# Mutating a nanobody against a PaaI family thioesterase

The target was a PaaI family thioesterase from Nevskiaceae: MDSSNNTLQPRLDAAAVETIIRRGLPIAERTDFSIVRIGPGVAEMRFGYAAWMVRPGGSVSGPVLMMATDTAMYAVLLAHTQGEEMALTSDLTFHFLGRARPGDLRVMARLLKLGRRVAVMEVEIRDVADTLVMHASGTYMRPPAAGLKQLS

The starting nanobody (VHH), numbered sequentially rather than by an antibody scheme, was: QVQLAESGGGLVQAGGSLRLSCAASGRTSDIYFMGWFRQAPGKERDFVAGIYVSIGKTYYADSVKGRFTITRDNYKNTLYLQMDSLKPEDTAVYYCKGNLFDEERGRFGDVWGQGTLVTVSS

A model of the two together, with the target as the first chain:
């Protein structure tokens, strides 16, 4: 179960992670989110509600849930890699578990593995009424080490 | 290893007020969100109000907005629900819930209190 190789320590705090996301992702400038807490292998994110987020029928749309998921995965990765901004999403698997009521989303991302070339993560999202509406897993591809991978 | 204990329920006349408390004990640092739910006779358990522990952002069911106020005392690890302008429809068993994340084991979890009865008479 727990070993020293599986115990991740963050390298950045919530404010630093949030700054990097806002600077590096133009869509984030139009999004009311906050990185609430960074802990060992974890990022907590509040994804703020706006009227554009709803679909016909009055629930938060699937694409918004997917965007919140990807943002939180990026946040937990940034926190544990000293702001490795060049990492790219490789694979995401989404399980839409219920209708998300209009309102802020509560997003928790967990870093499952931080390998040399890939990071594996999972996310849970709850809506304003505490309903679990999304579970996701995914991977990010990490860039090669500075200077070394480019020569091979 | 988190325990929740509610108190403050009772009988009150319509238009009156009550304040519920939920004392958290154990590994309270694992709690990232706390809320109140209620279950009226013959009905499902419904969300009433919640609070995001680290930033204090609050959420309310439409049926209680403007009448109920959720707060948390971080020093005492106690969640409160101030219920004003009570109606007979508010009669229910009120439950405290905590959403947990165990950082050492990487596990999500939930914990519930035992409930406290609120009866609002006309």
């Amino acid at each position: 179960m727990d070993s020293s190789n599986n115990t991740l320590q963050p390298r950045l705090d919530a404010a630093a992670v949030e700054t990097i996301i806002r600077r590096g992702l133009p869509i984030a400038e139009r999004t009311d989110f906050s990185i609430v807490r960074i802990g060992p292998g974890v990022a907590e994110m509040r994804f703020g509600y706006a009227a554009w987020m709803v679909r016909p029928g009055g629930s938060v749309s699937g694409p918004v849930l997917m965007m919140a998921t990807d943002t939180a995965m990026y946040a937990v990765l940034l926190a544990h890699t000293q702001g490795e901004e060049m990492a790219l999403t490789s694979d995401l698997t989404f399980h839409f578990l219920g209708r998300a009521r209009p309102g802020d989303l509560r997003v928790m991302a967990r870093l499952l593995k931080l390998g040399r070339r890939v990071a594996v993560m999972e996310v849970e999202i709850r809506d304003v009424a505490d309903t679990l509406v999304m579970h996701a897993s995914g991977t990010y591809m990490r860039p090669p080490a500075a200077g070394l991978k480019q020569l091979s | 290893q988190v325990q929740l204990a509610e108190s403050g329920g009772g009988l009150v006349q319509a238009g009156g007020s009550l304040r519920l408390s939920c004392a958290a004990s154990g590994r309270t640092s694992d709690i990232y969100f706390m809320g109140w739910f209620r279950q009226a006779p013959g009905k499902e358990r419904d969300f009433v109000a919640g609070i995001y522990v680290s930033i204090g952002k609050t959420y309310y069911a439409d049926s209680v907005k403007g009448r109920f106020t959720i707060t948390r005392d971080n020093y005492k690890n106690t969640l409160y629900l101030q219920m004003d302008s009570l109606k007979p429809e508010d009669t229910a068993v009120y439950y405290c819930k905590g959403n947990l994340f165990d950082e050492e084991r990487g596990r999500f979890g939930d914990v519930w209190g035992q409930g406290t009865l609120v009866t609002v008479s006309s």

The site lay mainly on the target's strands, where Val36, Val42 and Met108 offered nonpolar surface among charged residues such as Arg37, Glu44, Arg106, Arg110, Glu124 and Arg126. Target loops added Asp104, Val128 and Asp130. All structures here were modeled, and every verdict on binding is a prediction drawn from those models, not a measurement.

Each mutant was made from, and compared with, the best design so far, called the baseline. All mutations were in the nanobody.

## 1. K57P, F101I, G106D

This triple mutant was predicted to destabilize the complex. In the baseline, Lys57 in CDR2 formed a salt bridge with target Asp104. In CDR3, Phe101 lay against target Val42, Met108 and Arg110, and the Gly106 backbone hydrogen-bonded to that arginine. The mutant could not be placed reliably, so the removed charge, the missing ring and a less flexible loop all remained possible causes.

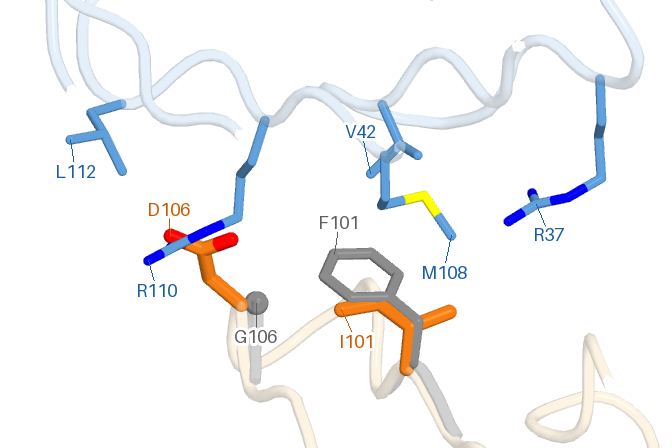
F101I and G106D overlaid on the baseline pose near target Val42, Met108 and Arg110, with old side chains gray, new ones orange and target residues blue. Dashes in these pictures mark polar contacts in a single prediction; a bond that most other predictions lack is treated as absent in the text.

## 2. I55D, K57T, N99Q

Predicted affinity decreased with I55D, K57T and N99Q, and the binding geometry became uncertain. Ile55 in CDR2 had touched target Val36, a poor partner for a charged aspartate. Threonine could not reproduce the Lys57 salt bridge, and glutamine lengthened the CDR3 side chain that had hydrogen-bonded to target Asp130. Their separate effects were unknown.

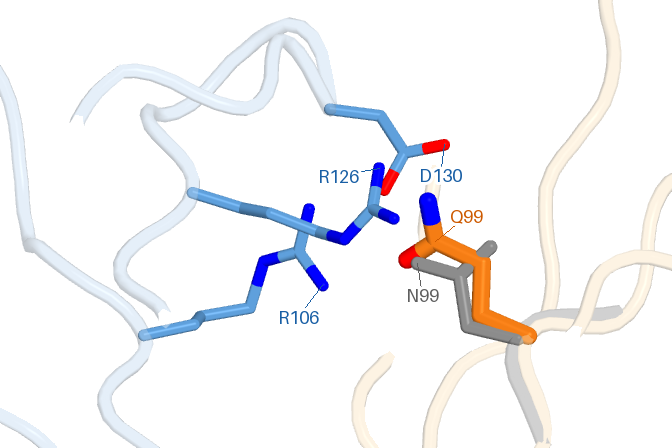
N99Q superimposed on the baseline pose, with target Arg106, Arg126 and Asp130.

## 3. G106P, F108W, G109D

These CDR3 mutations were together predicted to be harmful. Proline restricted the backbone that had bonded to target Arg110, and tryptophan enlarged the ring resting on target Met108 and Glu124. Gly109 had made no consistent contact, but replacing two glycines may have reshaped the loop. No dependable pose emerged to test that idea.

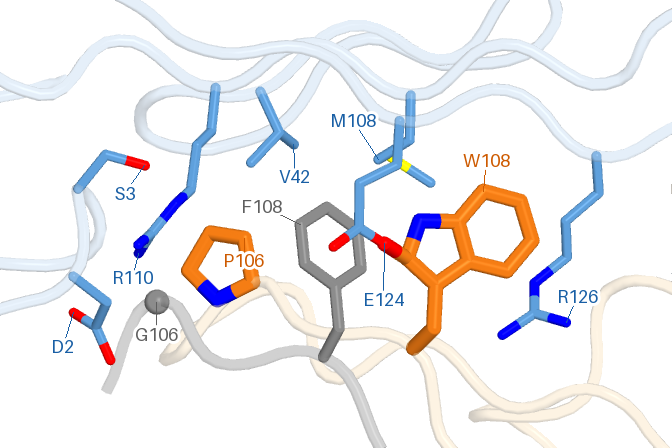
F108W and G106P shown with target Met108, Arg110, Glu124 and Arg126.

## 4. F108R

On its own, F108R was predicted to destabilize the complex. Phe108 had covered target Met108 and Glu124. Arginine might in principle pair with the glutamate, but the model settled on no clear arrangement. In this baseline, any such attraction apparently did not make up for removing the ring.

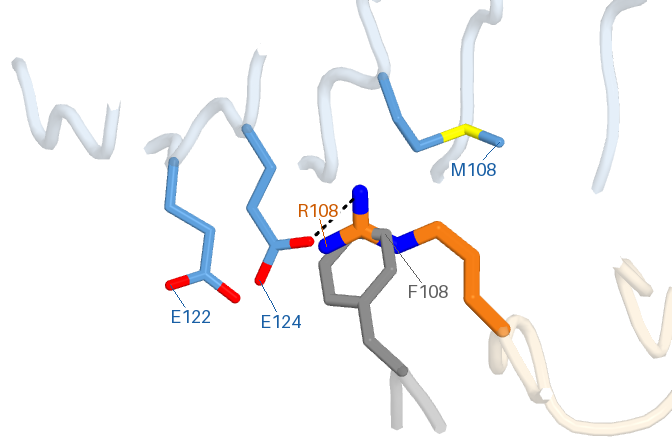
F108R beside target Met108, Glu122 and Glu124.

## 5. F33K, F101L

The combination of F33K and F101L lowered predicted affinity. Phe33 in CDR1 had leaned on target Arg106, where lysine risked repulsion between positive charges. Leucine kept position 101 nonpolar but lacked a flat face for target Val42 and Met108. With the mutant's placement unresolved, neither explanation could be singled out.

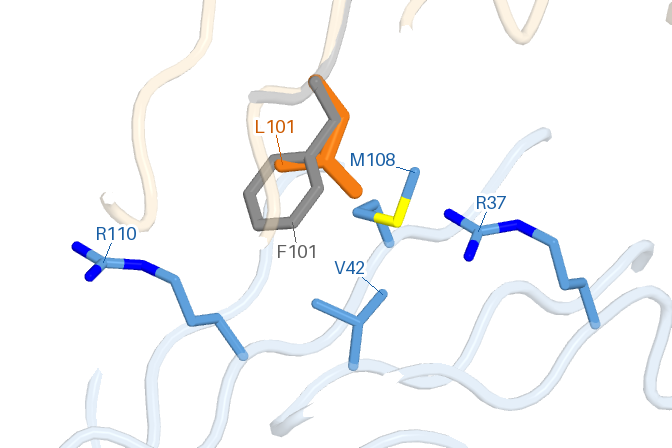
F101L laid onto the baseline pose among target Arg37, Val42, Met108 and Arg110.

## 6. Y59Q

Y59Q was predicted to be harmful. Tyr59 in CDR2 had done two jobs, hydrogen-bonding to target Asp104 and packing against both that residue and target Val128. Glutamine can donate a hydrogen bond, but it probably could not match tyrosine's reach and shape. The mutant had no well-defined pose.

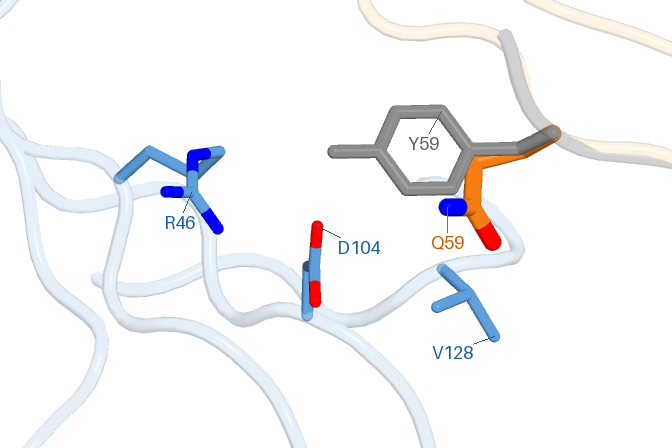
Y59Q on the baseline pose, next to target Arg46, Asp104 and Val128.

## 7. Y52I, D110S

Pairing Y52I with D110S decreased predicted affinity and left the nanobody's position in doubt. Tyr52 in CDR2 had rested on target Val36 and Arg106, while Asp110 in CDR3 formed a salt bridge with target Arg126. Isoleucine offered less surface and serine no charge, so either could have contributed.

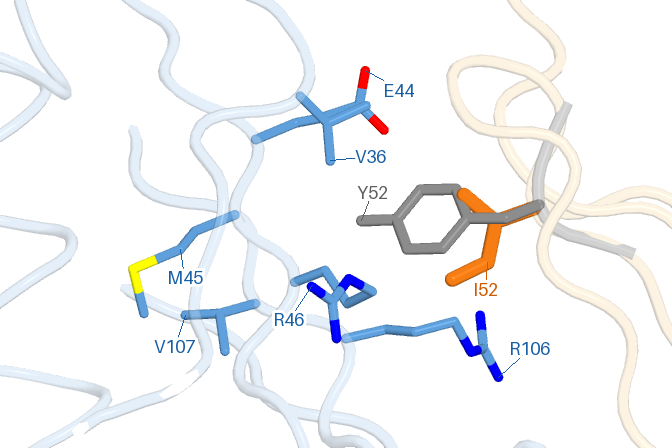
Y52I overlaid on the baseline pose near target Val36, Glu44, Arg46 and Arg106.

## 8. Y32F, F33L, Y59V

The complex was predicted to be less stable with Y32F, F33L and Y59V. In CDR1, Tyr32 had contacted target Glu44 and Met108, and Phe33 target Arg106. The mutations removed a hydroxyl from the former and the aromatic ring from the latter. Valine at 59 also lacked a side-chain donor for target Asp104. No trustworthy model was available to separate these effects.

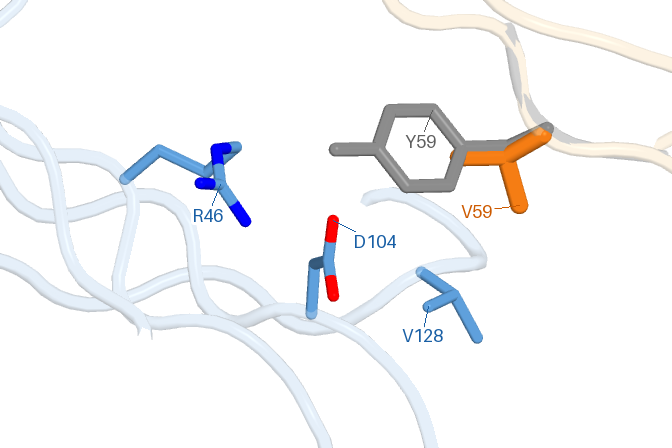
Y59V placed on the baseline pose beside target Asp104 and Val128.

## 9. I55D, F108W

Together, I55D and F108W were predicted to be harmful, and the docking was again unreliable. One put a charge where isoleucine had met target Val36, and the other added bulk near target Met108 and Glu124. Both had appeared before, but never alone, so neither could be blamed individually.

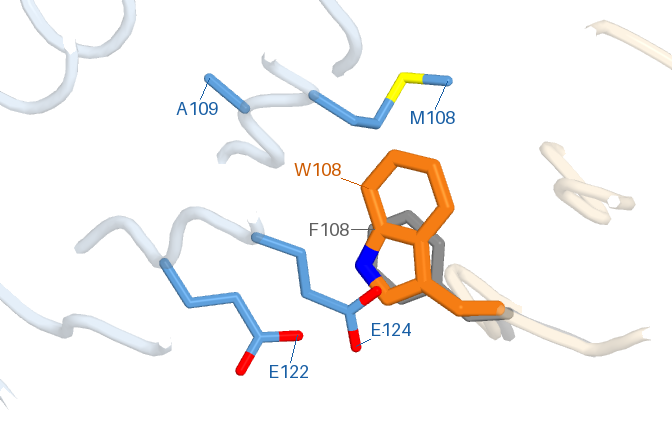
F108W superimposed on the baseline pose, with target Met108, Glu122 and Glu124.

## 10. S54L, Y59G, F101Y

Predicted affinity fell for this mutant. Ser54 in CDR2 had only grazed target Val36, and leucine demanded more room. Glycine removed the whole Tyr59 side chain from target Asp104 and Val128, whereas F101Y merely added a hydroxyl. The earlier Y59Q result made position 59 a plausible cause, though no convincing pose confirmed it.

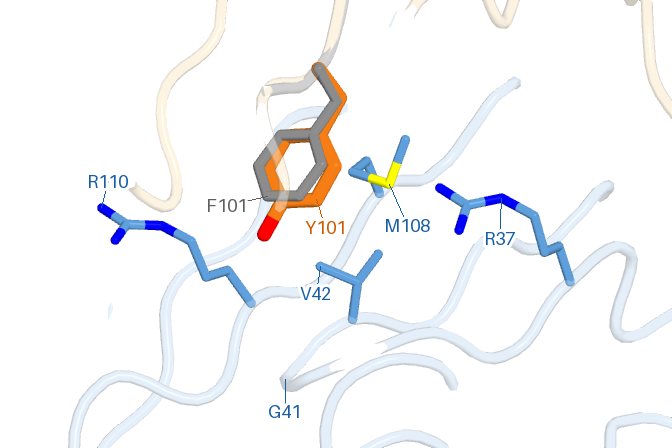
F101Y laid onto the baseline pose near target Arg37, Val42, Met108 and Arg110.

## 11. Y59N

The single mutation Y59N was predicted to destabilize the complex. Asparagine, shorter even than glutamine, was probably unable to reach target Asp104 while also covering target Val128. Its geometry remained uncertain, but polarity alone appeared insufficient here. The starting design was still the baseline.

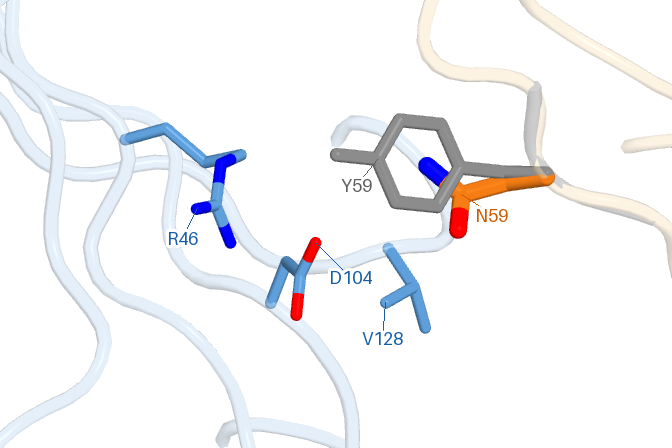
Y59N overlaid on the baseline pose by target Arg46, Asp104 and Val128.

## 12. Y32N, F101Y, E103G

Predicted affinity increased greatly with Y32N, F101Y and E103G, which became part of the new baseline. Asn32 contacted target Arg37 and Glu44, where tyrosine had contacted Glu44 and Met108. Tyr101 stayed on target Val42 and Arg110 but left Met108. Gly103 in CDR3 gave up the glutamate's salt bridge with target Arg37 and its contact with target Pro40.

Elsewhere, Ser54 gained a hydrogen bond to the backbone of target Val36, and Lys97 packed against target Asp130, while Asn99 lost its bond to that aspartate. These exchanges did not obviously explain so large a gain. Smaller residues at 32 and 103 may have let the loops settle better, but no mutation was isolated.

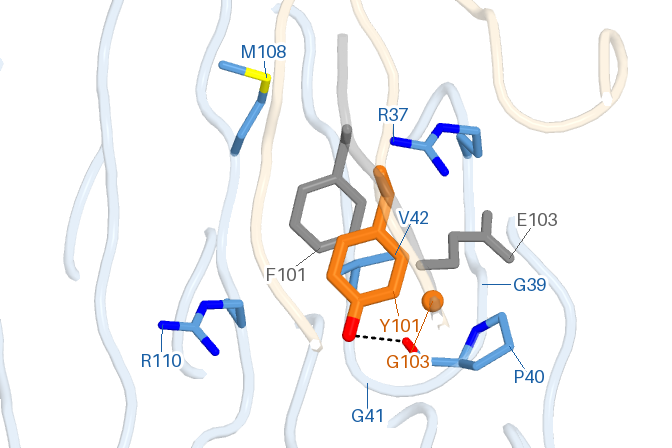
F101Y and E103G with target Arg37, Pro40, Val42, Met108 and Arg110.

## 13. N32Y, F33H, F108W

This mutant was predicted to be very harmful. It restored a large ring where Asn32 had met target Arg37 and Glu44, put a more polar ring beside target Arg106, and enlarged the one on target Met108. Crowding or poorer packing was conceivable, but the complex could not be modeled with confidence.

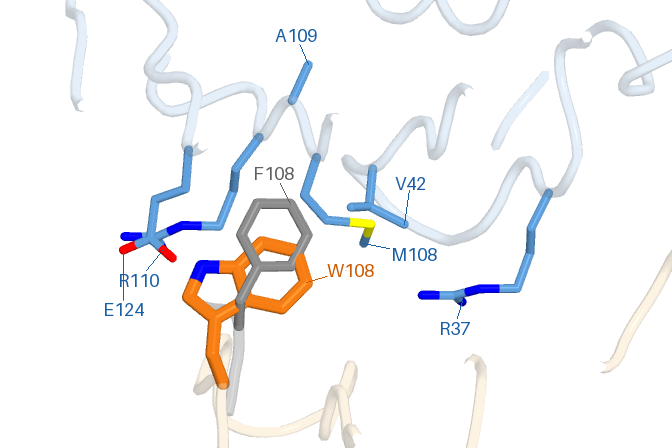
F108W amid target Val42, Met108, Arg110 and Glu124.

## 14. Y59F

Y59F sharply decreased predicted affinity. Phenylalanine kept the ring that had packed on target Asp104 and Val128, and lacked only the hydroxyl. Although the mutant's pose was indeterminate, this pointed to the hydrogen bond with Asp104 as important. Together with the glutamine and asparagine mutants, it suggested that position 59 needed both ring and hydroxyl.

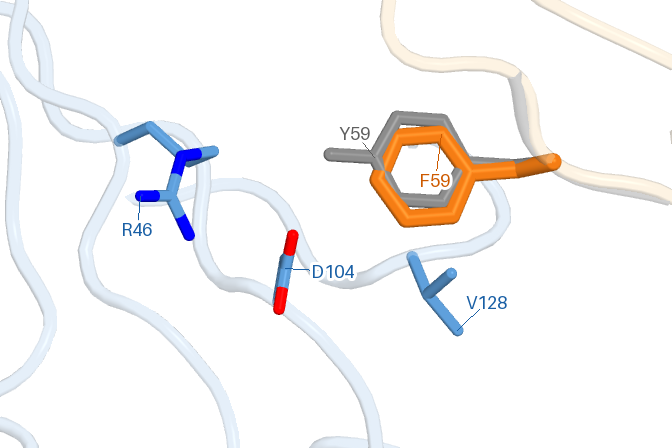
Y59F superimposed on the baseline pose next to target Asp104 and Val128.

## 15. N32Y, F108W

Combining N32Y and F108W was predicted to destabilize the complex severely, leaving no credible pose. Phe33 was untouched this time, so F33H was not required for a large loss. Extra bulk near target Arg37 and Glu44, near target Met108 and Glu124, or at both places may have been responsible.

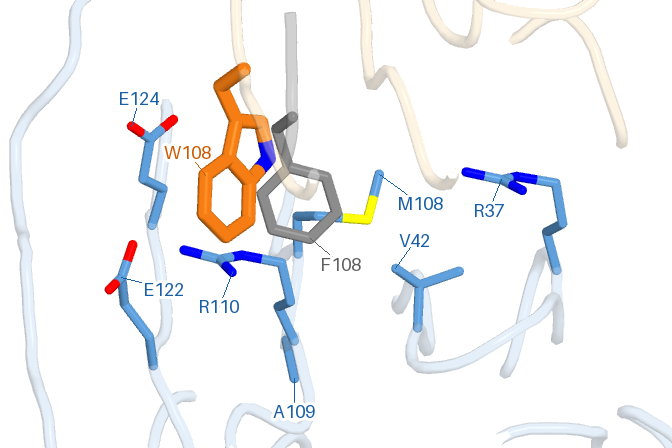
F108W shown with target Met108, Arg110, Glu122 and Glu124.

## 16. Y52W

Y52W was predicted to be very helpful and was carried forward. Tyr52 had lain against target Val36, Arg46 and Arg106. Trp52 left the valine, kept both arginines, extended to target Met45 and Leu105, and hydrogen-bonded to target Glu44. The indole probably suited this spot because it combined a broad face for packing with an NH donor for the carboxylate.

Neighbors adjusted too. Ser54 switched its hydrogen bond from target Val36 to Glu44, and Asn99 bonded to target Arg106 and packed on target Arg126. Framework Phe37 lost contact with target Asp130, as did Lys57 with target Arg46.

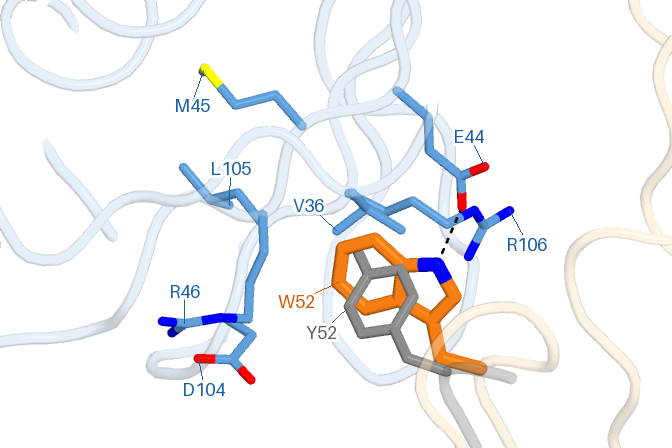
Y52W among target Glu44, Met45, Arg46, Leu105 and Arg106.

## 17. S54T, F108R

With S54T and F108R, predicted affinity increased, and this mutant became the baseline. Thr54 kept serine's hydrogen bond to target Glu44 and added packing against that residue and target Arg37. Arg108 gave up phenylalanine's contact with target Met108 but formed salt bridges with target Glu122 and Glu124, despite the like charge of target Arg110 nearby. Tyr101 and Gly106 lost their contacts with that arginine, while Asn99 gained one with target Asp130.

F108R alone had been predicted to harm the starting design. The intervening mutations may have positioned it to reach the glutamates, or S54T may have supplied the gain. This pair could not distinguish the two.

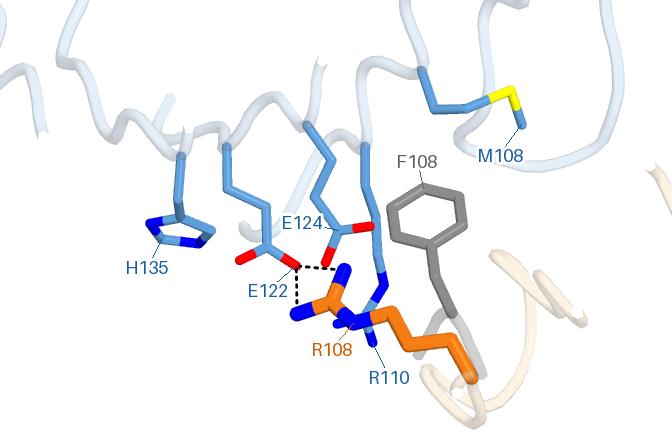
F108R with target Met108, Arg110, Glu122 and Glu124.

## 18. D110M

A large drop in predicted affinity followed D110M. The nanobody's Asp110 had formed a salt bridge with target Arg126 while sitting near the like charge of target Asp130. Methionine removed both the attraction and the possible repulsion, and gave no reliable pose. The salt bridge presumably mattered more, a reading consistent with the earlier mutant containing D110S.

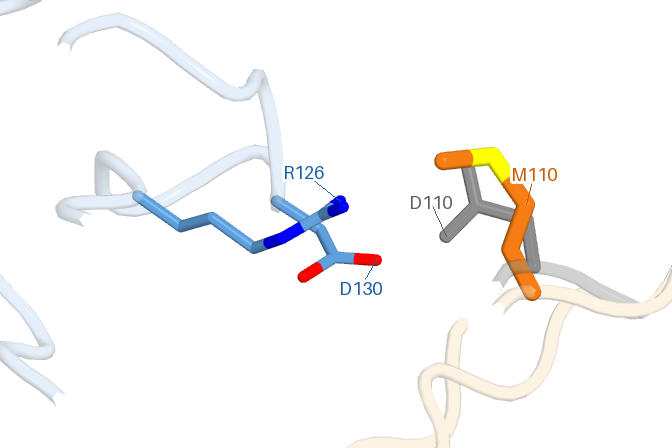
D110M laid onto the baseline pose between target Arg126 and Asp130.

## What this target wanted from a binder

The best design was mutant 17, carrying Y32N, Y52W, S54T, F101Y, E103G and F108R: QVQLAESGGGLVQAGGSLRLSCAASGRTSDINFMGWFRQAPGKERDFVAGIWVTIGKTYYADSVKGRFTITRDNYKNTLYLQMDSLKPEDTAVYYCKGNLYDGERGRRGDVWGQGTLVTVSS

Its interface was modeled with confidence, and its predicted affinity was far above that of the starting design.

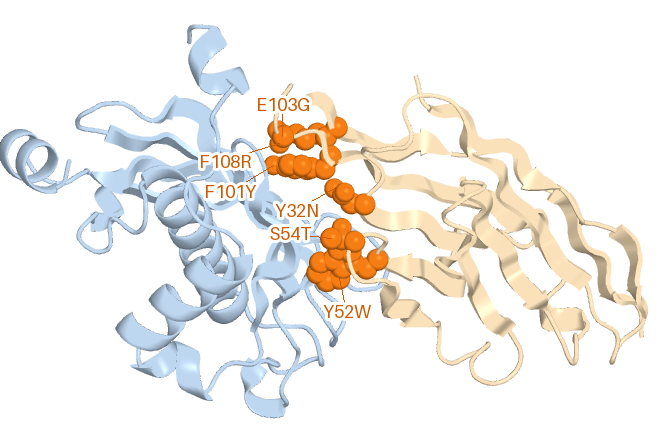
The whole final complex, with the target pale blue, the nanobody pale orange and side chains that differ from the start as orange spheres.

The predictions most clearly favored three residues, each supported by single mutations: tryptophan at 52 for target Glu44 and the surrounding strands, tyrosine at 59 for target Asp104 and Val128, and an acidic side chain at 110 for target Arg126.

Less directly, they favored a small hydroxyl-bearing residue at 54, an aromatic ring at 101 over target Val42 and Met108, and the compact Asn32 and Gly103. Arginine at 108 complemented target Glu122 and Glu124, but was favored only alongside the other mutations. The final model also retained Phe33 on target Arg106, Ile55 on target Val36, and salt bridges from Lys57 and Lys97 to target Asp104 and Asp130, respectively.

The predictions argued against removing either the ring or the hydroxyl at 59, and against neutralizing position 110. Tryptophan at 108, aspartate at 55, aliphatic residues at 101 and replacements of Phe33 or Gly106 also warranted caution, although they appeared only in combinations.